The target is the Golgi to ER traffic protein 4-like protein from Phaseoleae.

Target sequence: MSRQRSKRAELPPAQENIEKLEKVVNEGNYYGAQQIYKSISARYVSAERYSEALDILHSGACIQLSHAQVTCGAELALLFVETLGKGKIPYDDEILDRLKKIYKLFPRVPLPQHLWDVDDMQQLSENIGNAKTRVEGCSSFLKAAIK

Starting binder sequence: MEEEEEEERRELRFRAELLILLIEELVTFLIYEIIFDPRINGRSKDEVISKIAFVIRIAKSLIELLEESIDS

Modelled complex:
Amino acid sequence: MSRQRSKRAELPPAQENIEKLEKVVNEGNYYGAQQIYKSISARYVSAERYSEALDILHSGACIQLSHAQVTCGAELALLFVETLGKGKIPYDDEILDRLKKIYKLFPRVPLPQHLWDVDDMQQLSENIGNAKTRVEGCSSFLKAAIK
Amino acid sequence: MEEEEEEERRELRFRAELLILLIEELVTFLIYEIIFDPRINGRSKDEVISKIAFVIRIAKSLIELLEESIDS
């Protein structure tokens, strides 16, 4: 196991990548961070380091969603669920709590206080678009997690 | 035997919890579509309420099926 021990240790710990990618997202480079999240998680999966791949994907889904990047976050959430399957991770309360955290971070689409108020048509149009984006990403994530 | 049954129960509970979230998500989206219909400017209150009630009825049916799967 010497080669794998050395090679696995040379892949950065998931926490180091999480911190670097969080900075990239906080700087507003959501697309750049997204590509790195996908690339690094795939490397961990190829090395059969599923726990580290899960940590990267979970962190990425959460940070992207917390920045209202619903499409990016939903994609990483789907990869998280896919990786659970590849690693045959058992169904337990910890995994359920991690999935619920992702769900809770999907941005809430505000309901208008006046259902008949159309004074802000751009806000109404944005809310409708945000609701469609959320349901597409969130429902796909949940359906995948159910299997 | 008891270990296999406990694992099946845990898996069913896991899936039921997620299905309840999925139902909530779909109901929320359908309510948004009903609310954002351009014809809801007060004139269609009964129509809006009827569509929302229909969505809730479907969601209740799905939740009942899930609860029957968990109750054992």

All structures and effects on binding described here are inferred by computation, not observed in experiments.

## Trial 1

The starting binder is the first parent sequence. Its Phe14 packs against the target's Tyr91, Ile95, Leu96 and Leu99. What follows from replacing phenylalanine 14 with isoleucine?

Result: The replacement is predicted to strengthen binding greatly and is carried forward. Ile14 contacts Tyr91, Asp92 and Leu96, while the binder's Arg10 reaches Asp92 and its Arg13 forms a salt bridge with Asp93. A smaller hydrophobic side chain may let the first helix settle closer.

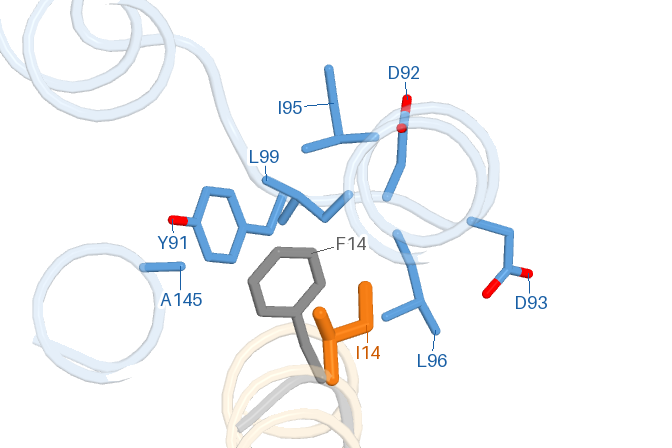
Phenylalanine 14 to isoleucine near Tyr91, Asp92 and Leu96, with the old side chain gray, the new one orange and target residues blue. Dashes in these pictures mark polar contacts in a single prediction; the text goes by what most predictions agree on, which may be fewer bonds.

## Trial 2

Binder Leu21 touches the target's Tyr103 and Leu142, and binder Phe36 touches Pro112, Leu124, Asn127 and Ile128. How do leucine 21 to tryptophan and phenylalanine 36 to tyrosine fare together?

Result: Predicted binding is essentially unchanged, so the parent sequence stays. Trp21 adds Leu96, Leu99 and Lys100, but binder Leu18 loses Leu96 and Tyr36 loses Asn127. Gains and losses may cancel.

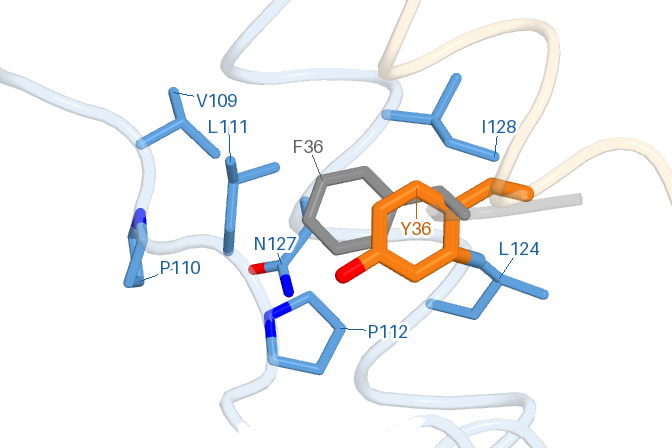
Phenylalanine 36 to tyrosine near target Pro112, Leu124 and Ile128.

## Trial 3

Binder Arg10 rests on target Asp92, and Phe36 on the patch around Leu124. What happens with arginine 10 to lysine plus phenylalanine 36 to tyrosine?

Result: No real change in binding is predicted, and neither replacement is kept. Lys10 preserves the charge and the contact. Tyr36 hydrogen-bonds to Asn127 and the Pro110 backbone, perhaps only repaying the cost of removing its hydroxyl from water.

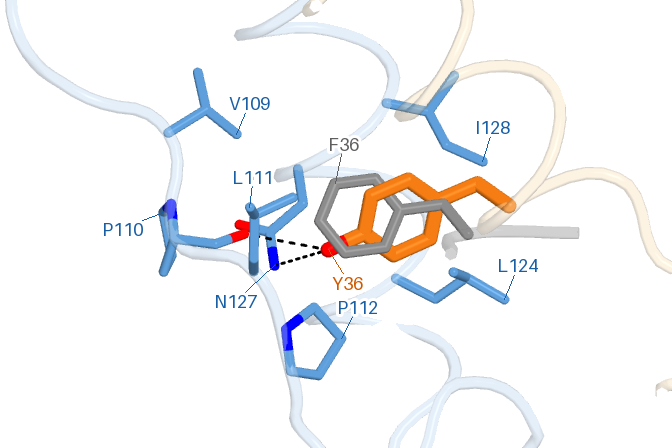
Phenylalanine 36 to tyrosine near target Pro110 and Asn127.

## Trial 4

Binder Leu18 lies against the target's Leu96, Leu99, Ala145 and Ile146. What if leucine 18 to methionine accompanies phenylalanine 36 to tyrosine, beside target Leu124?

Result: The pair is predicted to leave binding about the same, and the parent sequence stands. Met18 retains only Leu99, while Tyr36 makes the same two hydrogen bonds. Position 18 may tolerate another hydrophobic residue.

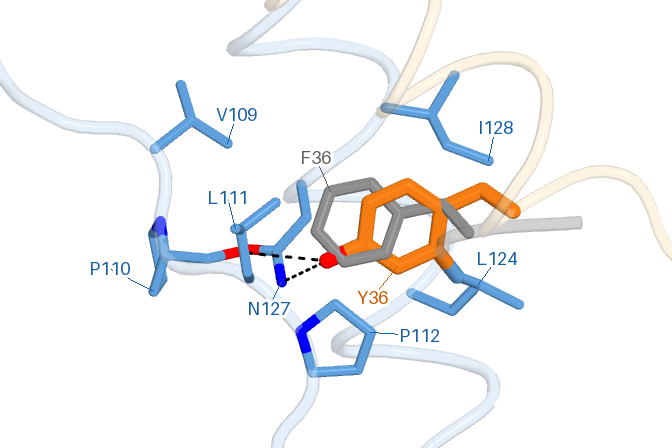
Phenylalanine 36 to tyrosine near target Pro110, Leu124 and Asn127.

## Trial 5

Binder Glu17 forms a salt bridge with target Lys100, while binder Glu33 has no lasting target contact. What do glutamate 17 to asparagine and glutamate 33 to aspartate do?

Result: They are predicted to weaken binding and are dropped. Asn17 touches Leu96 without the salt bridge, Asp33 still makes no contact, and binder Arg15 stops packing on Ile146. Losing the Lys100 contact may matter, as may the poorer helix-forming tendency of both new residues.

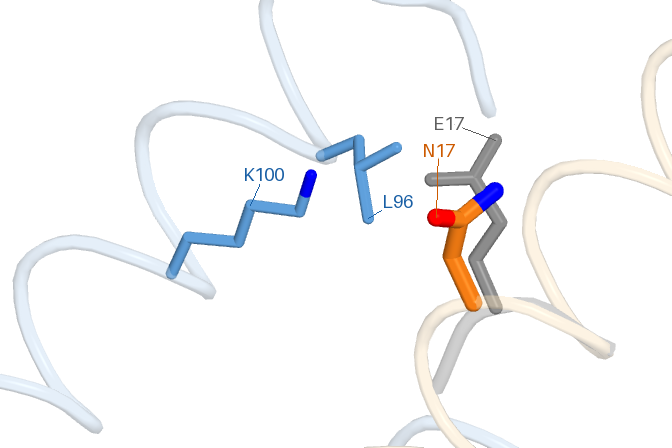
Glutamate 17 to asparagine near target Leu96 and Lys100.

## Trial 6

Binder Leu19 touches target Ile146, and binder Arg39 has no stable partner. What comes of leucine 19 to arginine with arginine 39 to lysine?

Result: This pair is predicted to improve binding and enters the parent sequence. Arg19 keeps Ile146, Lys39 remains unpartnered, and the binder's Ile40 and Val48 now pack on target Trp116. That added burial may help, but the replaced residues' own contacts do not explain the gain.

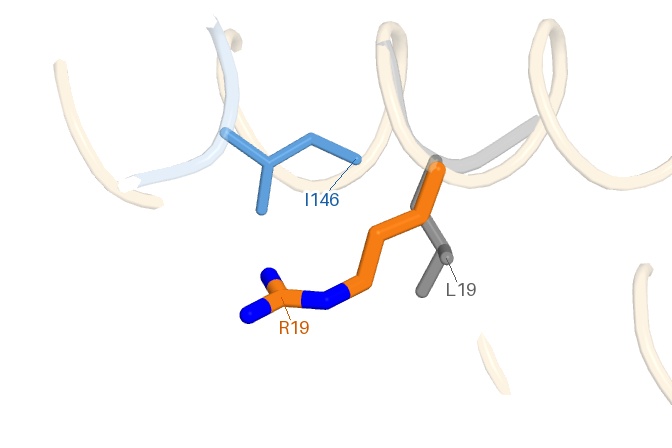
Leucine 19 to arginine near target Ile146.

## Trial 7

Binder Glu25 packs on the target's Arg134, Val135 and Cys138 and forms a salt bridge with Arg134. Binder Tyr32 touches Val109, Leu111 and Ala131 and hydrogen-bonds to the Val109 backbone. What is the effect of glutamate 25 to serine and tyrosine 32 to proline?

Result: The replacements are predicted to impair binding severely and are discarded. No reliable bound arrangement emerges. Serine cannot form the salt bridge and proline tends to break helices, so either could be responsible.

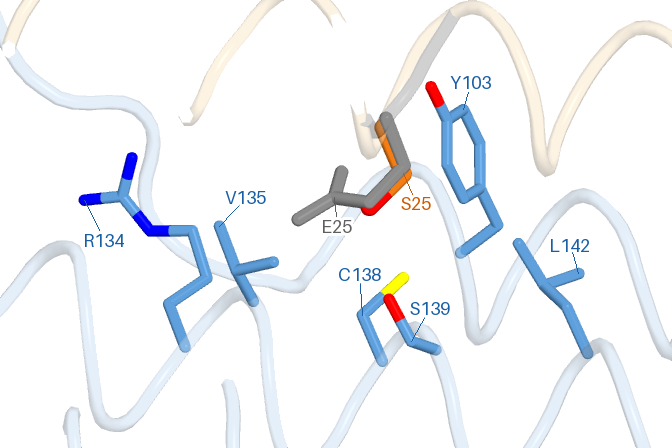
Glutamate 25 to serine near target Arg134, Val135 and Cys138.

## Trial 8

Binder Tyr32 and Phe36 both touch target Val109, with Phe36 also covering Pro112, Leu124, Asn127 and Ile128. How does the binder respond to tyrosine 32 to phenylalanine and phenylalanine 36 to proline?

Result: Binding is predicted to weaken, so the parent sequence stays. Phe32 touches only Leu111, and Pro36 loses its hold on the target. New contacts from binder Phe54 to Lys132 and binder Arg57 to Glu136 suggest a shifted pose that fails to compensate.

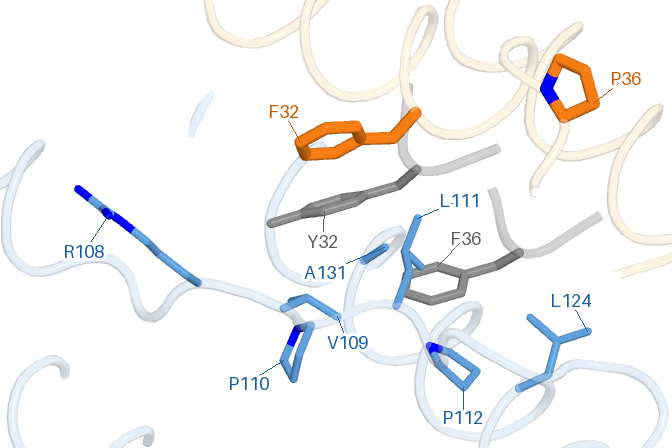
Tyrosine 32 to phenylalanine and phenylalanine 36 to proline near target Val109, Leu111 and Pro112.

## Trial 9

Binder Arg15 packs on the target's Tyr91 and Ile146 and hydrogen-bonds to the backbone of Ile146 and Lys147. Binder Glu25 pairs with Arg134. What about arginine 15 to phenylalanine with glutamate 25 to phenylalanine?

Result: The pair is predicted to weaken binding sharply and is set aside. Its placement on the target is uncertain, plausibly because the rings cannot supply either set of polar interactions.

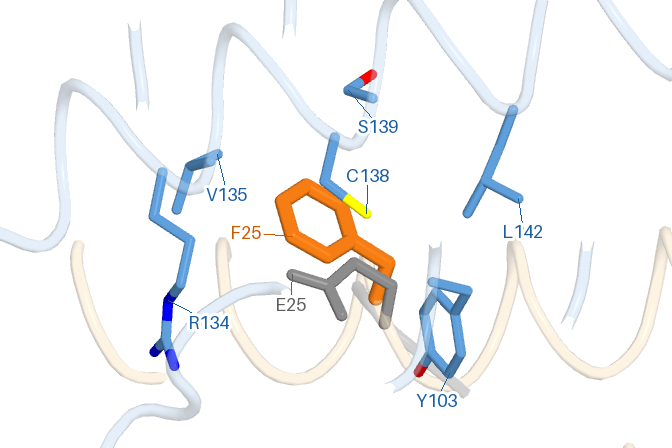
Glutamate 25 to phenylalanine near target Arg134 and Val135.

## Trial 10

Lys45, in the binder's second helix, leans on target Trp116. What does lysine 45 to arginine do?

Result: Predicted binding holds steady, and the parent sequence keeps lysine. Arg45 also packs on Trp116, suggesting that either long, positive side chain suits this ring.

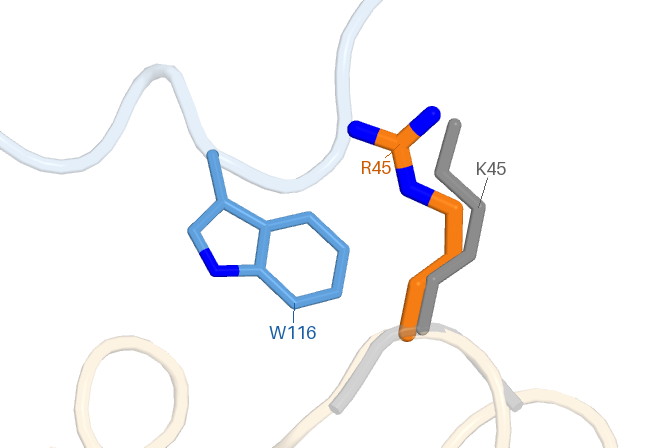
Lysine 45 to arginine near target Trp116.

## Trial 11

Binder Glu11 grazes the target's Pro90 and Tyr91, and binder Leu26 grazes Val135 and Ser139. How do glutamate 11 to methionine and leucine 26 to asparagine fare?

Result: Together they are predicted to impair binding and are not kept. Met11 packs on Tyr91 and Asn26 hydrogen-bonds to Ser139, but binder Arg15 loses Tyr91, Phe36 loses Val109, and Tyr32 shifts. The new contacts may not repay this rearrangement.

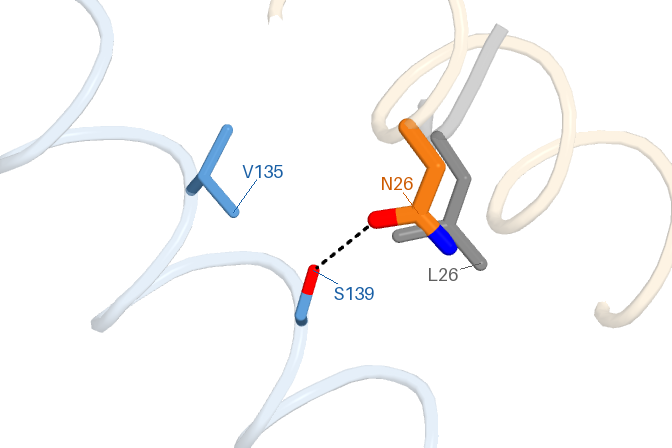
Leucine 26 to asparagine near target Val135 and Ser139.

## Trial 12

Binder Glu24 brushes target Tyr103, and binder Glu25 has its salt bridge to Arg134. What follows from glutamate 24 to methionine and glutamate 25 to isoleucine?

Result: These replacements are predicted to impair binding greatly and are dropped. No dependable pose is found. Losing the charge opposite Arg134 is a likely cause, though position 24 may contribute.

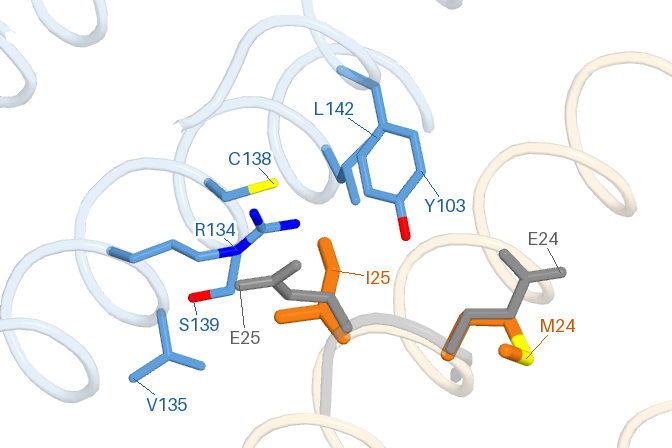
Glutamate 25 to isoleucine and glutamate 24 to methionine, overlaid on the parent's pose near target Tyr103 and Arg134.

## Trial 13

Binder Leu22 sits against the target's Ser139, Leu142 and Ile146, and binder Lys45 against Trp116. What happens with leucine 22 to phenylalanine and lysine 45 to histidine?

Result: The pair is predicted to weaken binding greatly, and the parent sequence stands. Phe22 adds Lys143 and His45 keeps Trp116, while binder Arg15 loses packing on Ile146 and Phe36 loses Val109. The larger ring at 22 might displace the helix, but the contacts hardly explain so large a loss.

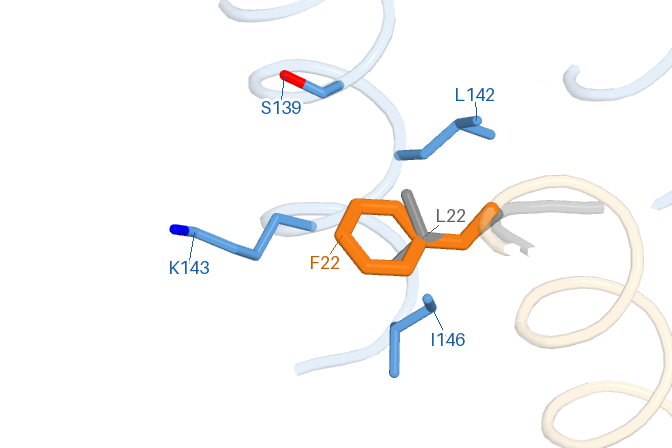
Leucine 22 to phenylalanine near target Ser139, Leu142 and Ile146.

## Trial 14

Binder Arg10 touches target Asp92 and hydrogen-bonds to the Tyr91 backbone, while binder Glu25 pairs with Arg134. What do arginine 10 to proline and glutamate 25 to aspartate do?

Result: They are predicted to impair binding and are left behind. Pro10 makes no lasting contact. Asp25 keeps the salt bridge but no longer packs on Arg134, and binder Leu22 loses Ile146. Both the proline and the shorter acid could contribute.

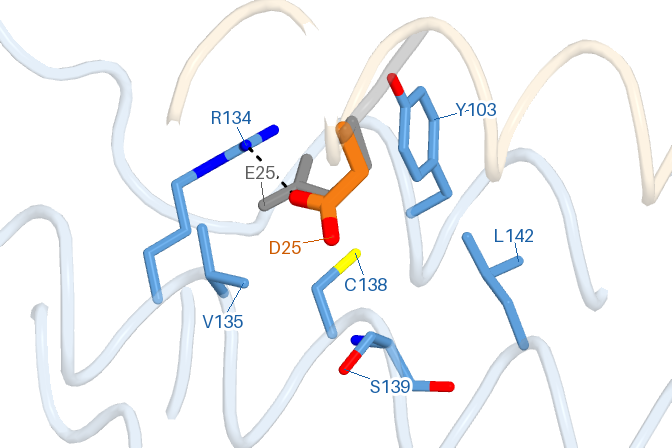
Glutamate 25 to aspartate near target Arg134, Val135 and Cys138.

## Trial 15

Binder Leu18 fills a hydrophobic site among the target's Leu96, Leu99, Ala145 and Ile146, and binder Glu25 faces Arg134. What comes of leucine 18 to arginine with glutamate 25 to phenylalanine?

Result: Binding is predicted to weaken drastically, and both are discarded. The binder cannot be placed with confidence, probably because one replacement puts charge in a greasy site and the other removes a salt bridge.

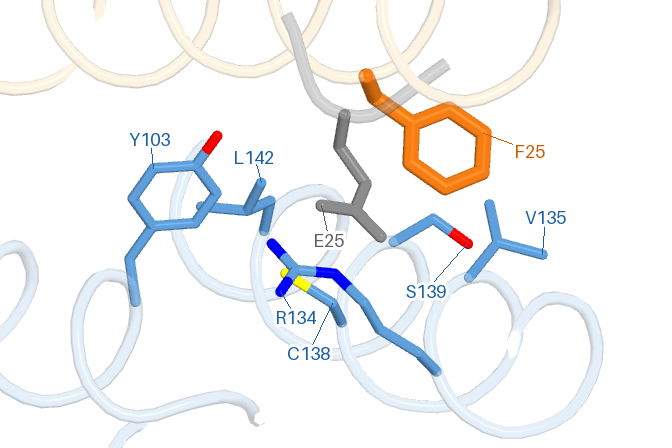
Glutamate 25 to phenylalanine, overlaid on the parent's pose near target Arg134 and Cys138.

## Trial 16

Binder Phe36 contacts the target's Val109, Pro112, Leu124, Asn127 and Ile128. What does phenylalanine 36 to tyrosine do alone?

Result: It makes no appreciable difference to predicted binding, so phenylalanine stays. Tyr36 hydrogen-bonds to Asn127 and the Pro110 backbone but loses Val109. The shared ring seems to matter more than the hydroxyl.

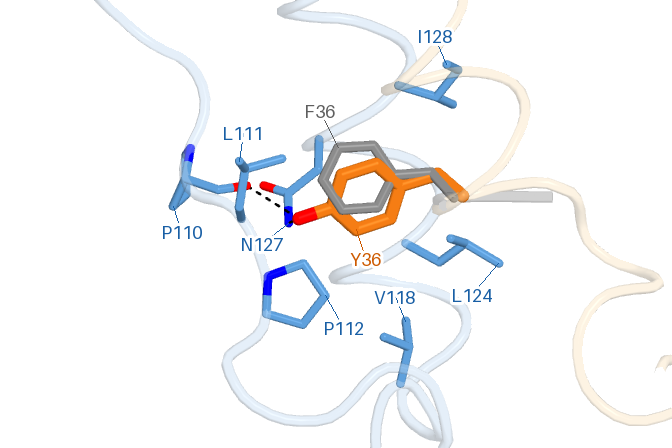
Phenylalanine 36 to tyrosine near target Pro110, Pro112 and Asn127.

## Trial 17

Binder Glu17 touches target Leu96 and forms a salt bridge with Lys100, while binder Pro38 only skims Met121. How do glutamate 17 to phenylalanine and proline 38 to alanine fare?

Result: The pair is predicted to strengthen binding and joins the parent sequence. Phe17 packs on Leu96 and Lys100, while Ala38 has no lasting contact. Binder Ile31 gains Pro112, though Leu18 loses Leu96 and Leu99 and Arg13 loses its salt bridge. The ring may cover more nonpolar surface, and alanine may relax the backbone, but their shares cannot be separated.

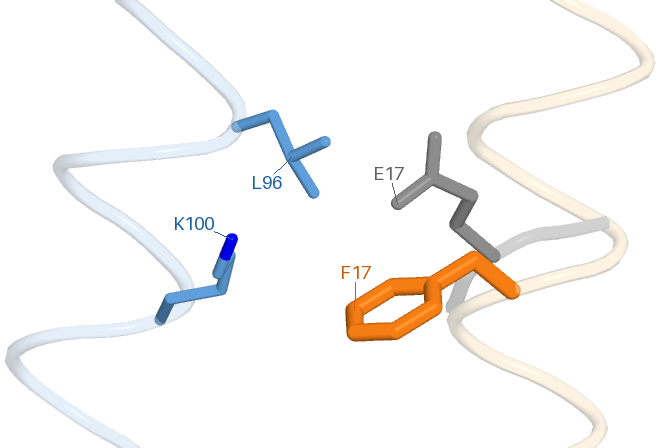
Glutamate 17 to phenylalanine near target Leu96 and Lys100.

## Trial 18

Binder Arg15 holds the target's Tyr91, Ile146 and Lys147, and binder Glu25 pairs with Arg134. What is the effect of arginine 15 to lysine with glutamate 25 to aspartate?

Result: These replacements are predicted to impair binding and are not kept. Lys15 preserves arginine's contacts. Asp25 retains the salt bridge but again loses packing on Arg134, and binder Leu22 again loses Ile146. The repetition points to the shorter acid, without isolating it.

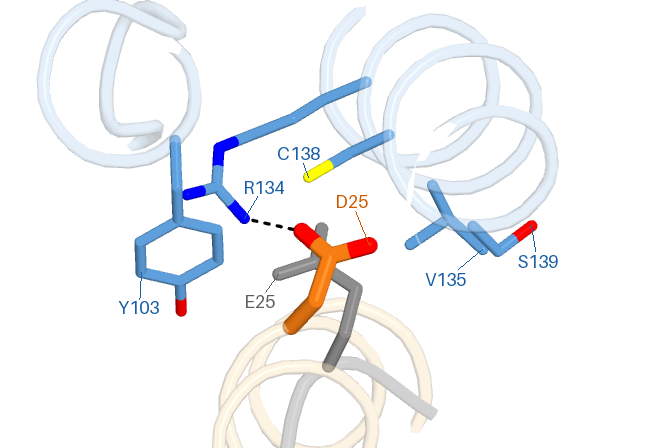
Glutamate 25 to aspartate near target Arg134, Val135 and Cys138.

## The best design

The best design comes from trial 17 and carries Ile14, Phe17, Arg19, Ala38 and Lys39. It is predicted to bind far more strongly than the starting binder, with a confidently modelled interface.

Final sequence: MEEEEEEERRELRIRAFLRILLIEELVTFLIYEIIFDAKINGRSKDEVISKIAFVIRIAKSLIELLEESIDS

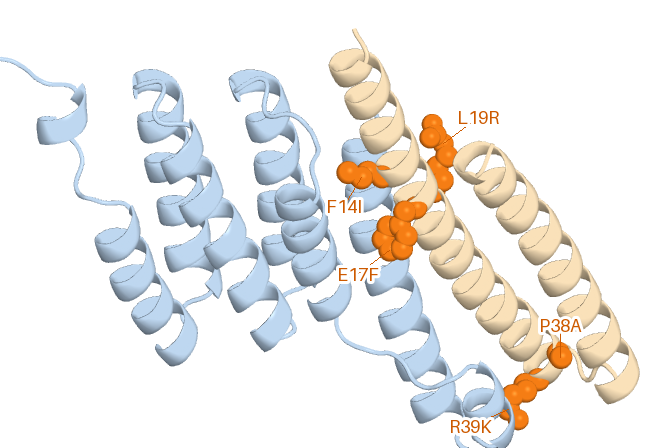
The final complex, with the target pale blue, the binder pale orange and side chains that differ from the start as orange spheres.

The predictions favor a long first helix with hydrophobic side chains of fitting size. At one end, they prefer isoleucine to phenylalanine at binder position 14, against target Tyr91 and Leu96. They also support Phe17 over Leu96 and Lys100, and Leu18 and Leu22 beside Ile146. At the other end, the best design places aromatic rings at binder positions 29, 32 and 36, against the target surface around Val135, Pro112 and Ile128. Binder Ile35, Lys45 and Val48 cover target Trp116.

Among polar residues, the predictions favor binder Arg15 at the backbone of target Ile146 and Lys147, and especially binder Glu25 opposite target Arg134. Every variant at 25 fares worse, less severely when the negative charge remains, although each carries a second replacement.

On the same paired evidence, the predictions argue against proline at binder positions 10, 32 or 36, arginine at 18, asparagine at 17 or 26, and phenylalanine at 22 together with histidine at 45. Extra hydrogen bonds from tyrosine at 36 bring no predicted gain.